# Talking Through a Nanobody Interface on a Phage Integrase SAM-like Domain

The target is the phage integrase SAM-like domain-containing protein from *Anaerosalibacter massiliensis*.

Target, numbered straight along the chain: MSKVSNINYDDLYFLYENDCKLRNISPITIKGYEFAHKKFKDFAGNNLKCEDITQDLISEYILHLKDNLKPQTVNSYIFKISPVIKYGEEINYKIKKYRDS

Starting nanobody, numbered the same way: QVQLQESGGGLVQPGGSLRLSCAASGSDLNYDFVGWYRQVPGKERELVATIARDGTTAFADSARGRFTISRGNAKNTVYLQMNNLKPEDTAVYYCWSAKRDEDYAQTWGQGTQVTVSS

Co-folded model of the target and the binder:
């Protein structure tokens, strides 16, 4: 197992986007991921580390989105962030230790 | 323009080891990521391992614990050490580098065949 380090979320997104392109995910779908990534980064800051993505942060983001967006739109943004985080778990030892029960 | 050249592929028995090398030529290697992808015929290329400029590594789940990635002393070389090879590791392995910017720049090597067969 390679050394785990505190990878930047923006770096992780870049690797995920590259994976999507290699799997021939449609440009429209990738654009949706790009918008969701930018929205999350605008909320959480440009230097967000993956270890900083806590349940509390996600809850705050959801509340932020609900201020001006319909529930299905909020769900869409959250749905599009989750695969990026999961991809990080698949391509590296967890940067922030999270034990599945 | 940077060009990437792989070497070290070949035929190996299950359980064996290979060390792949990737050498950059041309200007200085100024990329945010360098690493390895592989492709089994009929399937898409998939990540094997990458190393970021700051030394952070990432590995596909299938490579974890068996493969390591490192940079060479010359700074223009990247190595993939593959241990305990299995038949499912049979693929063409591509060296890859990418620079994070709005236009997404990446470079691929020509590929080197790795065959794991008894």
């Amino acid at each position: 197992m390679s050394k785990v380090s505190n990878i930047n979320y923006d770096d992780l997104y870049f690797l995920y986007e590259n994976d999507c392109k290699l799997r021939n995910i449609s440009p429209i779908t990738i654009k949706g991921y790009e918008f969701a990534h930018k929205k999350f980064k605008d909320f959480a800051g440009n230097n967000l580390k993956c270890e900083d993505i806590t349940q509390d942060l996600i809850s705050e983001y959801i509340l932020h989105l609900k201020d001006n967006l319909k529930p299905q739109t909020v769900n869409s943004y959250i749905f599009k962030i989750s695969p990026v985080i999961k991809y990080g778990e698949e391509i590296n030892y967890k940067i922030k230790k999270y034990r599945d029960s | 323009q940077v060009q990437l050249q792989e070497s070290g592929g070949g035929l190996v028995q299950p359980g064996g080891s290979l060390r792949l090398s990737c050498a950059a030529s041309g200007s200085d290697l100024n990329y945010d990521f360098v690493g390895w992808y592989r492709q089994v015929p009929g399937k898409e290329r998939e990540l094997v391992a990458t190393i970021a400029r700051d030394g952070t590594t990432a590995f596909a789940d299938s490579a974890r614990g068996r493969f390591t990635i490192s940079r060479g002393n010359a700074k223009n070389t990247v190595y993939l050490q593959m241990n305990n090879l299995k038949p499912e590791d049979t693929a063409v392995y591509y060296c890859w580098s990418a620079k994070r910017d709005e236009d997404y720049a990446q470079t691929w090597g020509q590929g080197t065949q790795v065959t794991v067969s008894s």

Every structure and every binding outcome here is computed from models, not measured, so read each effect as a prediction.

## CDR2 and the tip of CDR3

The starting nanobody is our first reference, and the first candidate carries A58Y/R100Y. It is predicted to bind more weakly, so the reference stays. In the reference, A58 in CDR2 rests against the target's I91, while R100 in CDR3 forms salt bridges with the target's helix residues D10 and D11 and lies against F14. Neither new tyrosine gets a placement the model can be trusted on. Tyrosine has no positive charge to offer the two aspartates, which may be part of the loss, but the pair can't be separated.

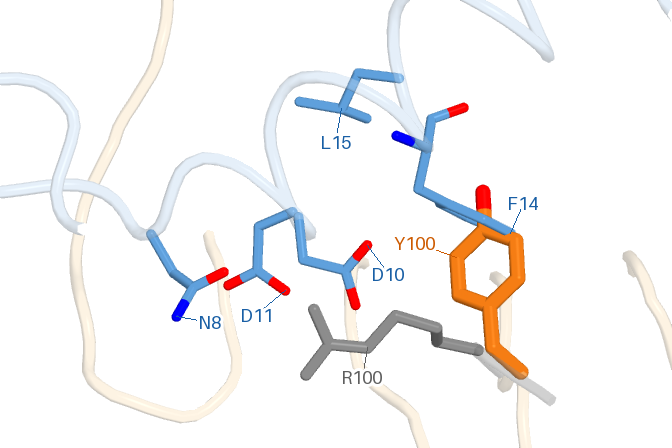
Close-up of R100Y laid onto the earlier design's pose, near target residues D10, D11 and F14; the old side chain is gray, the new one orange and the target blue. In every panel, a dashed line is a polar contact in that particular model; the discussion ignores those that don't recur across predictions.

Next comes T57W/Y104F, and predicted affinity holds level. The reference is kept. T57, in CDR2, makes only glancing contact with the target's S5 and N92, and W57 does little more, grazing K3 and N92. In CDR3, Y104 leans on the target's F14, whereas F104 leans on K21. Perhaps little is at stake here: phenylalanine is tyrosine without its hydroxyl, and the tryptophan finds no firm partner.

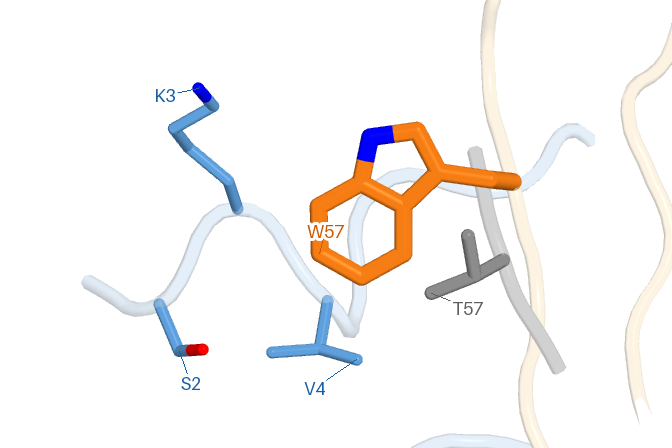
Close-up of T57W, with target residues S2, K3 and V4 drawn.

The following candidate combines T57V/A58R, and the modelled interaction gets weaker. Nothing is carried forward. The reference has T57 lightly touching S5 and N92 of the target, beside A58 on I91. The model can't place either replacement reliably. An arginine brings bulk and charge to a spot where a small alanine meets a greasy isoleucine, a plausible reason for the drop, though T57V may contribute too.

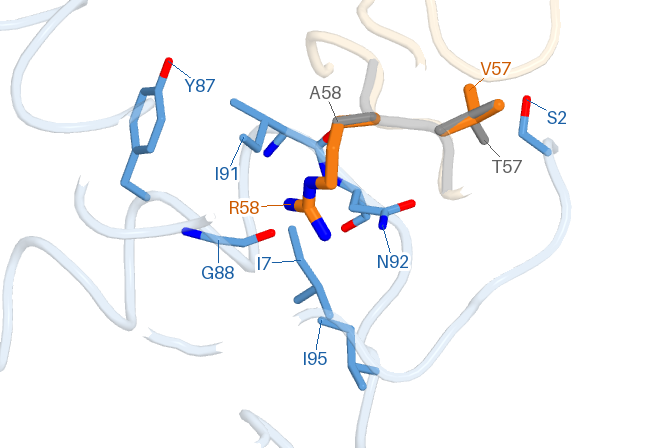
Close-up of A58R and T57V laid onto the earlier design's pose, with target residues including I7, I91 and N92.

Now F59V/R100V. The result is a predicted loss, and the reference is unchanged. F59 sits at the end of CDR2, where its backbone hydrogen-bonds to the backbone of the target's I91. R100 again supplies the salt bridges to D10 and D11. No trustworthy position emerges for either valine. Valine is uncharged, so the aspartates probably lose their partner; what F59V adds to the loss is unknown.

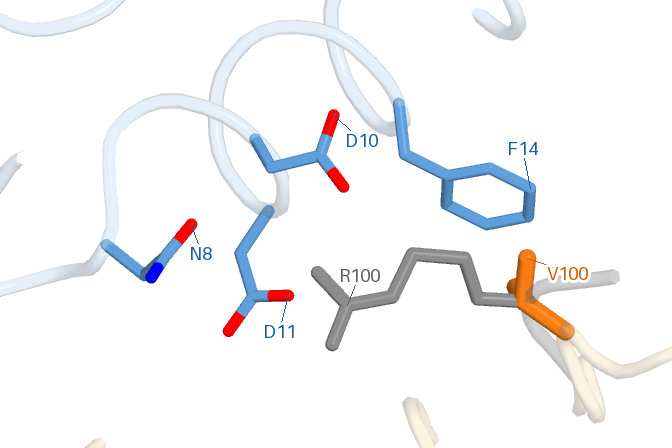
Close-up of R100V laid onto the earlier design's pose, with target residues N8, D10, D11 and F14.

## F33 and its neighbors

We move to CDR1 with F33R/F59L. This candidate is predicted to bind more weakly, and the reference stands. F33 is an aromatic side chain lying across the target's D11, F14 and L15. F59 contributes its backbone bond to I91. The new contacts are too uncertain to read. Arginine could in principle pair with D11, but it gives up the aromatic surface facing F14 and L15, and that may cost more than it brings.

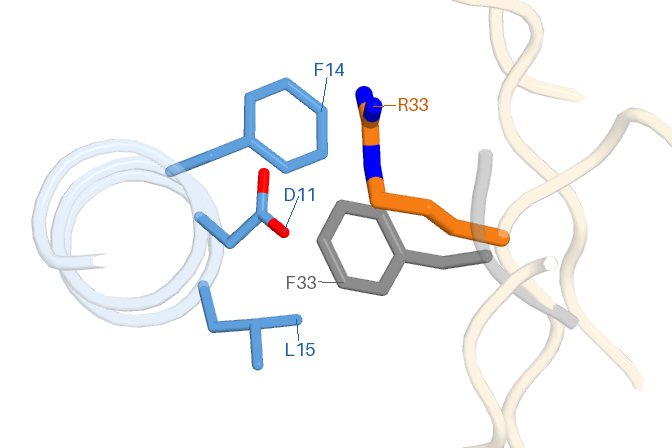
Close-up of F33R laid onto the earlier design's pose, with target residues D11, F14 and L15.

A gentler swap at the same position arrives as F33Y/A98L. Together the two changes are predicted to weaken binding, so neither is kept. F33 covers D11, F14 and L15 of the target, and A98 in CDR3 sits against the same F14. The model commits to no position for Y33 or L98. One possibility is crowding, since both new side chains are larger than the old ones and share a neighborhood.

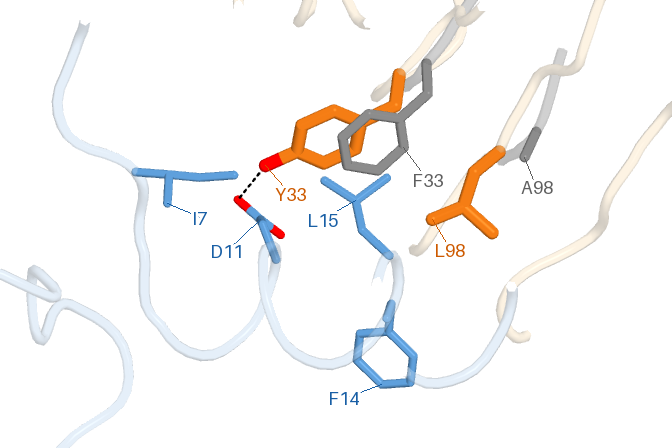
Close-up of F33Y and A98L, with target residues I7, D11, F14 and L15.

F33Y returns, this time as F33Y/R100S. Predicted affinity decreases, and the reference remains as it was. The F33 contacts with D11, F14 and L15 are at stake again, along with the salt bridges from R100 to D10 and D11. Neither replacement is placed with confidence. Serine is short and neutral, so it is poorly suited to answer two aspartates; whether the tyrosine also hurts can't be told from this pair.

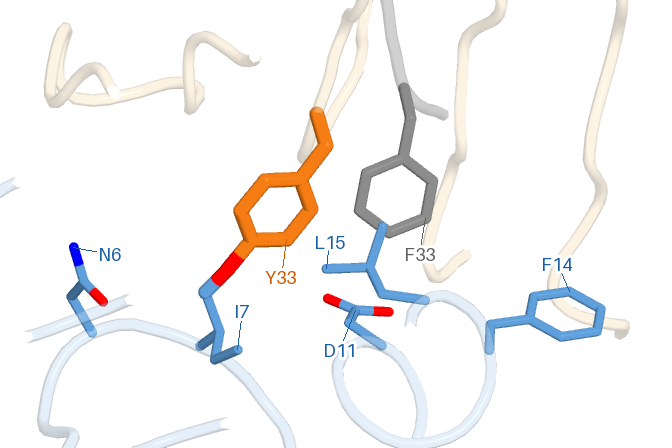
Close-up of F33Y, with target residues N6, I7, D11, F14 and L15.

## The two flanks, CDR2 and CDR3

Here the candidate is T57E/Y104R. It is predicted to bind more tightly, and both changes enter the new reference. T57 had only slight contact with the target; E57 now hydrogen-bonds backbone to backbone with K94 on the target's strand and also forms a salt bridge with it. Y104 had rested on F14, while R104 forms salt bridges with the helix residues E17 and E34. Nearby, T56 reaches I95 and D61 hydrogen-bonds to N92. Opposite charges now meet on both flanks, a likely source of the gain, though the two changes are not tested apart.

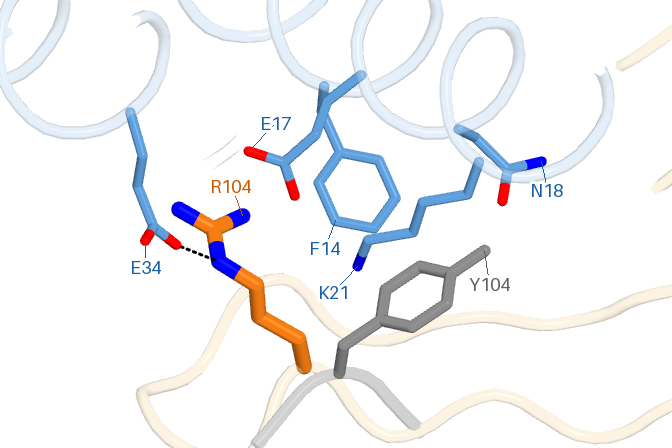
Close-up of Y104R, with target residues F14, E17, N18, K21 and E34.

Against that new reference, F33R/A98W leaves predicted affinity about where it was, and the reference stays. R33 exchanges the contact with F14 for a salt bridge to D11, still touches L15 and adds I7. W98 lies on both D11 and F14, where A98 touched only F14. Elsewhere, E57 loses its backbone bond to K94. The tryptophan may restore some of the aromatic surface that F33 gave up, leaving gains and losses roughly balanced.

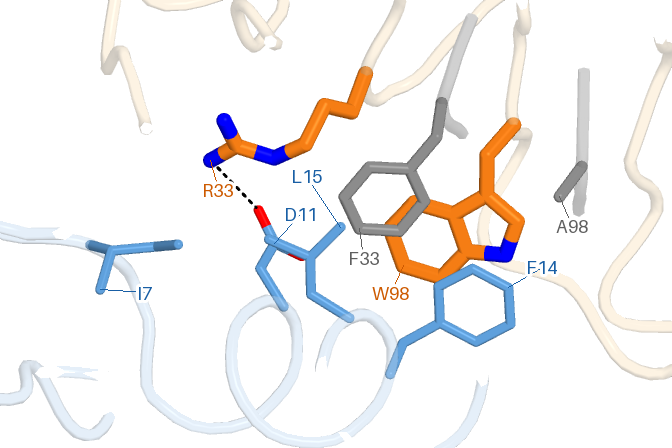
Close-up of F33R and A98W, with target residues I7, D11, F14 and L15.

The next candidate makes two conservative swaps, R53K/R100K. Predicted affinity increases, and both lysines join the reference. Position 53, in CDR2, has no steady contact with the target before or after. K100 keeps the salt bridges to D10 and D11 and the contact with F14, but no longer packs against D11. Farther off, R64 gains a hydrogen bond to the backbone of the target's E90 and rests on Y93, while E57 loses its backbone bond to K94. Positive charge is preserved at both positions, but the contacts don't show why lysine should do better.

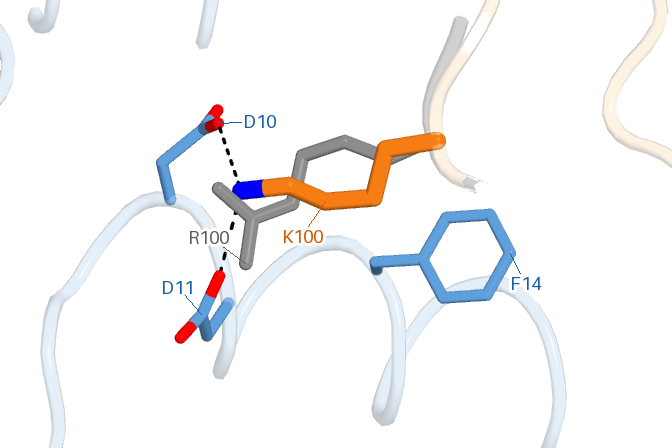
Close-up of R100K, with target residues D10, D11 and F14.

Two small CDR2 residues grow in A52L/A58V, with no real difference in predicted binding. The reference is retained. A52 only brushed D11, whereas L52 lies on I7 and D11. V58 keeps A58's contact with I91 and adds L15. Against this, F59 loses its backbone bond to I91, and R64 its hydrogen bond to the backbone of E90. The extra greasy contact may simply offset the lost hydrogen bonds.

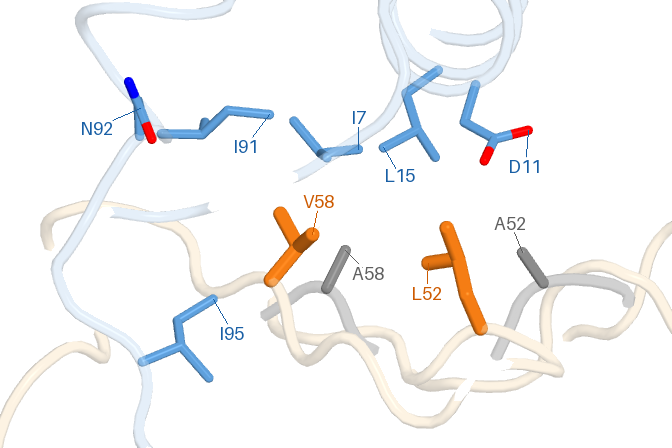
Close-up of A58V and A52L, with target residues including I7, D11, L15 and I91.

E57A/R104L alters both flanks at once, and the modelled interaction gets much weaker. The reference stays. E57 was making a backbone hydrogen bond to N92; A57 still manages one, backbone to backbone with K94. R104 had salt bridges to E17 and E34 and lay on F14, despite the like charge of nearby K21. L104 has no steady contact at all. The whole pose shifts, and R64 loses its contacts with E90 and Y93. An uncharged leucine can't answer two glutamates, the likeliest reason on view, though E57A shares the candidate.

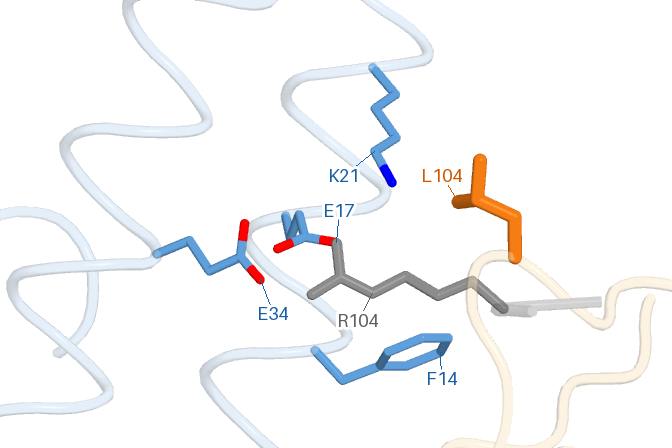
Close-up of R104L, with target residues F14, E17, K21 and E34.

## CDR1 and the strand edge

In N30D/A58V, one change lies in CDR1 and the other in CDR2. Predicted affinity barely moves, and the reference carries on unchanged. Residue 30 has no steady target contact as asparagine or as aspartate. V58 again touches L15 as well as I91, and again the hydrogen bonds of F59 to I91 and R64 to E90 disappear. A modest increase in greasy contact may be paying for those losses once more.

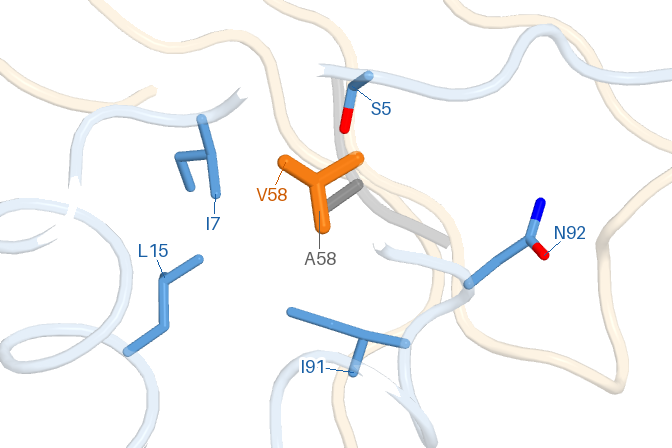
Close-up of A58V, with target residues S5, I7, L15, I91 and N92.

N30D comes back with a different partner in D28L/N30D, both in CDR1. This candidate is predicted to bind more tightly and becomes the reference, carrying both changes. Neither residue has a steady target contact before or after. What changes is CDR2: F59's backbone bond moves from I91 to N92, A58 moves from I91 to Y93, and E57 bonds backbone to backbone with K94. T56 lets go of I7. The contacts don't explain how the CDR1 changes would produce this shift, so the cause stays open.

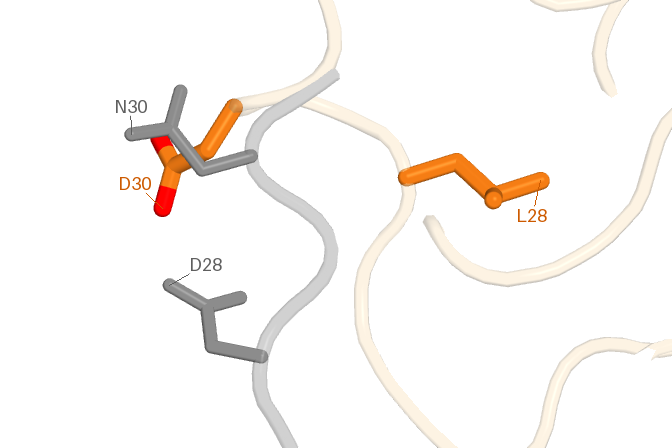
Close-up of D28L and N30D, with the old binder laid onto the new pose; no target residue is close enough to be drawn.

## The charged contacts of CDR3

F33R/K100I brings a large predicted loss, and the reference stays. R33 holds a salt bridge to D11 and a contact with L15 but leaves F14. I100 still touches D11 and F14, yet the salt bridges to D10 and D11 are gone. D61 also loses its hydrogen bond to N92, and W96 its contact with L15. Isoleucine can offer the aspartates only a greasy surface, which probably accounts for part of the drop.

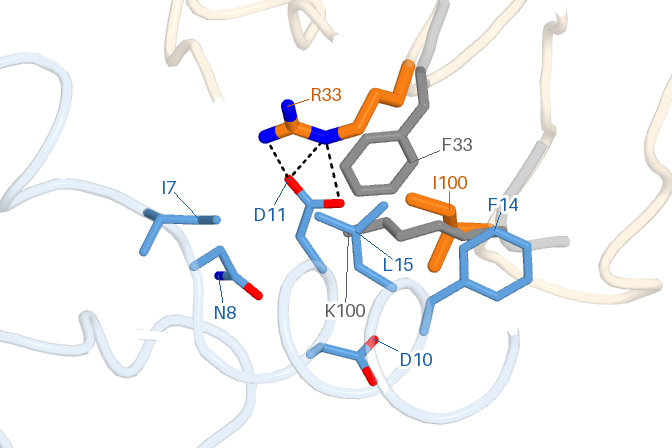
Close-up of K100I and F33R, with target residues including D10, D11, F14 and L15.

The flanks are revisited in E57S/R104K, which is predicted to weaken binding. The reference is kept. E57's backbone bond to K94 gives way to a faint touch of S57 on Y93. K104 keeps the positive charge of R104 but shows no steady contact, so the salt bridges to E17 and E34 vanish, as does the bond from D61 to N92. Charge alone seems not to be enough at 104; the longer, broader arginine may suit the two glutamates better.

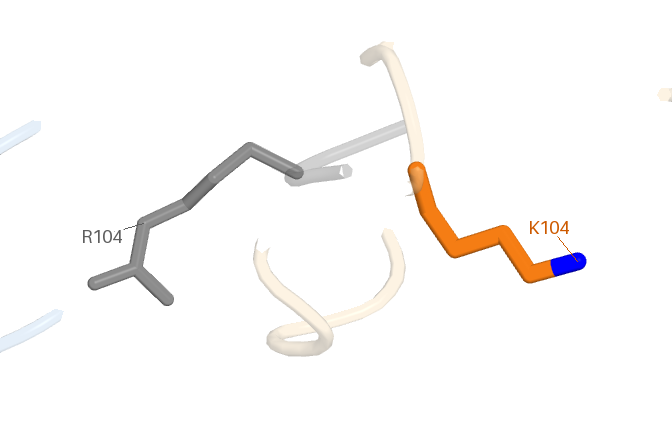
Close-up of R104K, with the old binder laid onto the new pose; no target residue is close enough to be drawn.

With A58V/K100S, predicted affinity falls, and nothing is adopted. V58 keeps the contact with Y93 and adds I91. S100 touches nothing steadily, ending the salt bridges to D10 and D11. There is some rearrangement: R104 forms a salt bridge with D11, and D54 forms one with the target's K49. E57 and D61, however, lose their hydrogen bonds to K94 and N92. The missing positive charge at 100 is the plainest candidate for the cause.

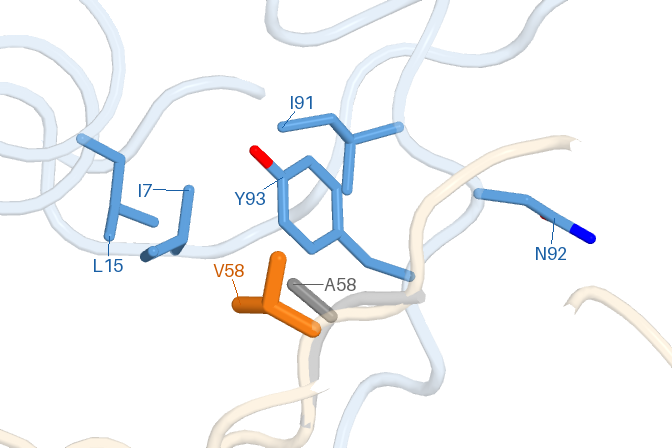
Close-up of A58V, with target residues I7, L15, I91, N92 and Y93.

Then D54E/K100R, two swaps that preserve charge. The outcome is a severe predicted loss, and the reference stands. E54 remains a negative charge close to D11, just as D54 was. R100 keeps the salt bridges to D10 and D11, stays on D10 and F14, and even adds packing on D11. On contacts alone this candidate looks no poorer, so the contacts don't explain the result, and the pair leaves open which change matters.

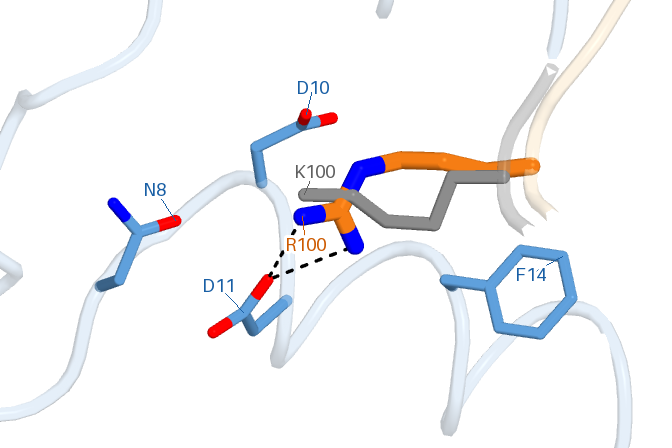
Close-up of K100R, with target residues N8, D10, D11 and F14.

## The design that comes out ahead

The best design is the last reference, carrying D28L, N30D, R53K, T57E, R100K and Y104R. It is predicted to bind far more tightly than the starting nanobody.

Best design: QVQLQESGGGLVQPGGSLRLSCAASGSLLDYDFVGWYRQVPGKERELVATIAKDGTEAFADSARGRFTISRGNAKNTVYLQMNNLKPEDTAVYYCWSAKKDEDRAQTWGQGTQVTVSS

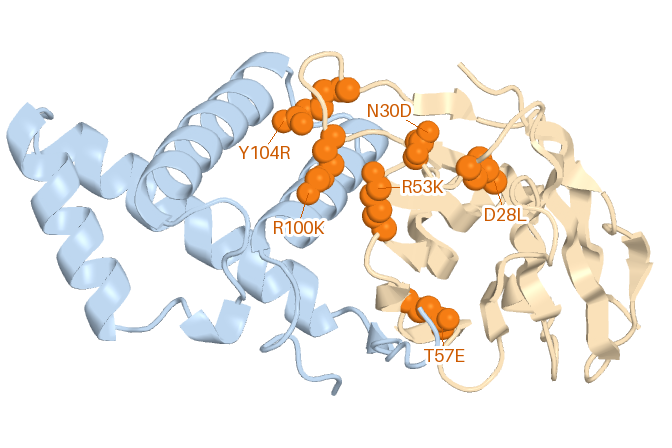
The whole final complex, with the target in pale blue, the binder in pale orange and the side chains that differ from the start as orange spheres.

## What this target wants from a binder

The predictions favor an aromatic and greasy center facing F14 and L15 on the target's helix. F33, W96 and A98 fill it. Tyrosine at 33 appears only in weaker pairs, while arginine there ranges from level to much weaker depending on its partner, so phenylalanine is the safer choice. W96 is never varied.

Beside that center, D10 and D11 call for a positive charge at 100. Tyrosine, valine, serine and isoleucine all appear in weaker candidates. Lysine is favored over arginine, but always with a second change present and without a reason visible in the contacts. At 104, arginine suits E17 and E34; leucine and lysine both lose those salt bridges in candidates predicted to be weaker.

Along the target's strand, CDR2 works largely through its backbone, with E57 meeting K94 and F59 meeting N92. Glutamate at 57 is favored, though it is always tested alongside another change. Position 58 is best kept small: valine is tolerated in two pairs, while tyrosine and arginine appear only in weaker ones.

The framework adds Y37, R45 and W108 against the target's L22, a region left untested here. The things to avoid are losing the positive charge at 100, giving up arginine at 104 and putting bulk at 58. D28L and N30D remind us that residues without target contacts can accompany a predicted gain, even when the model doesn't show why.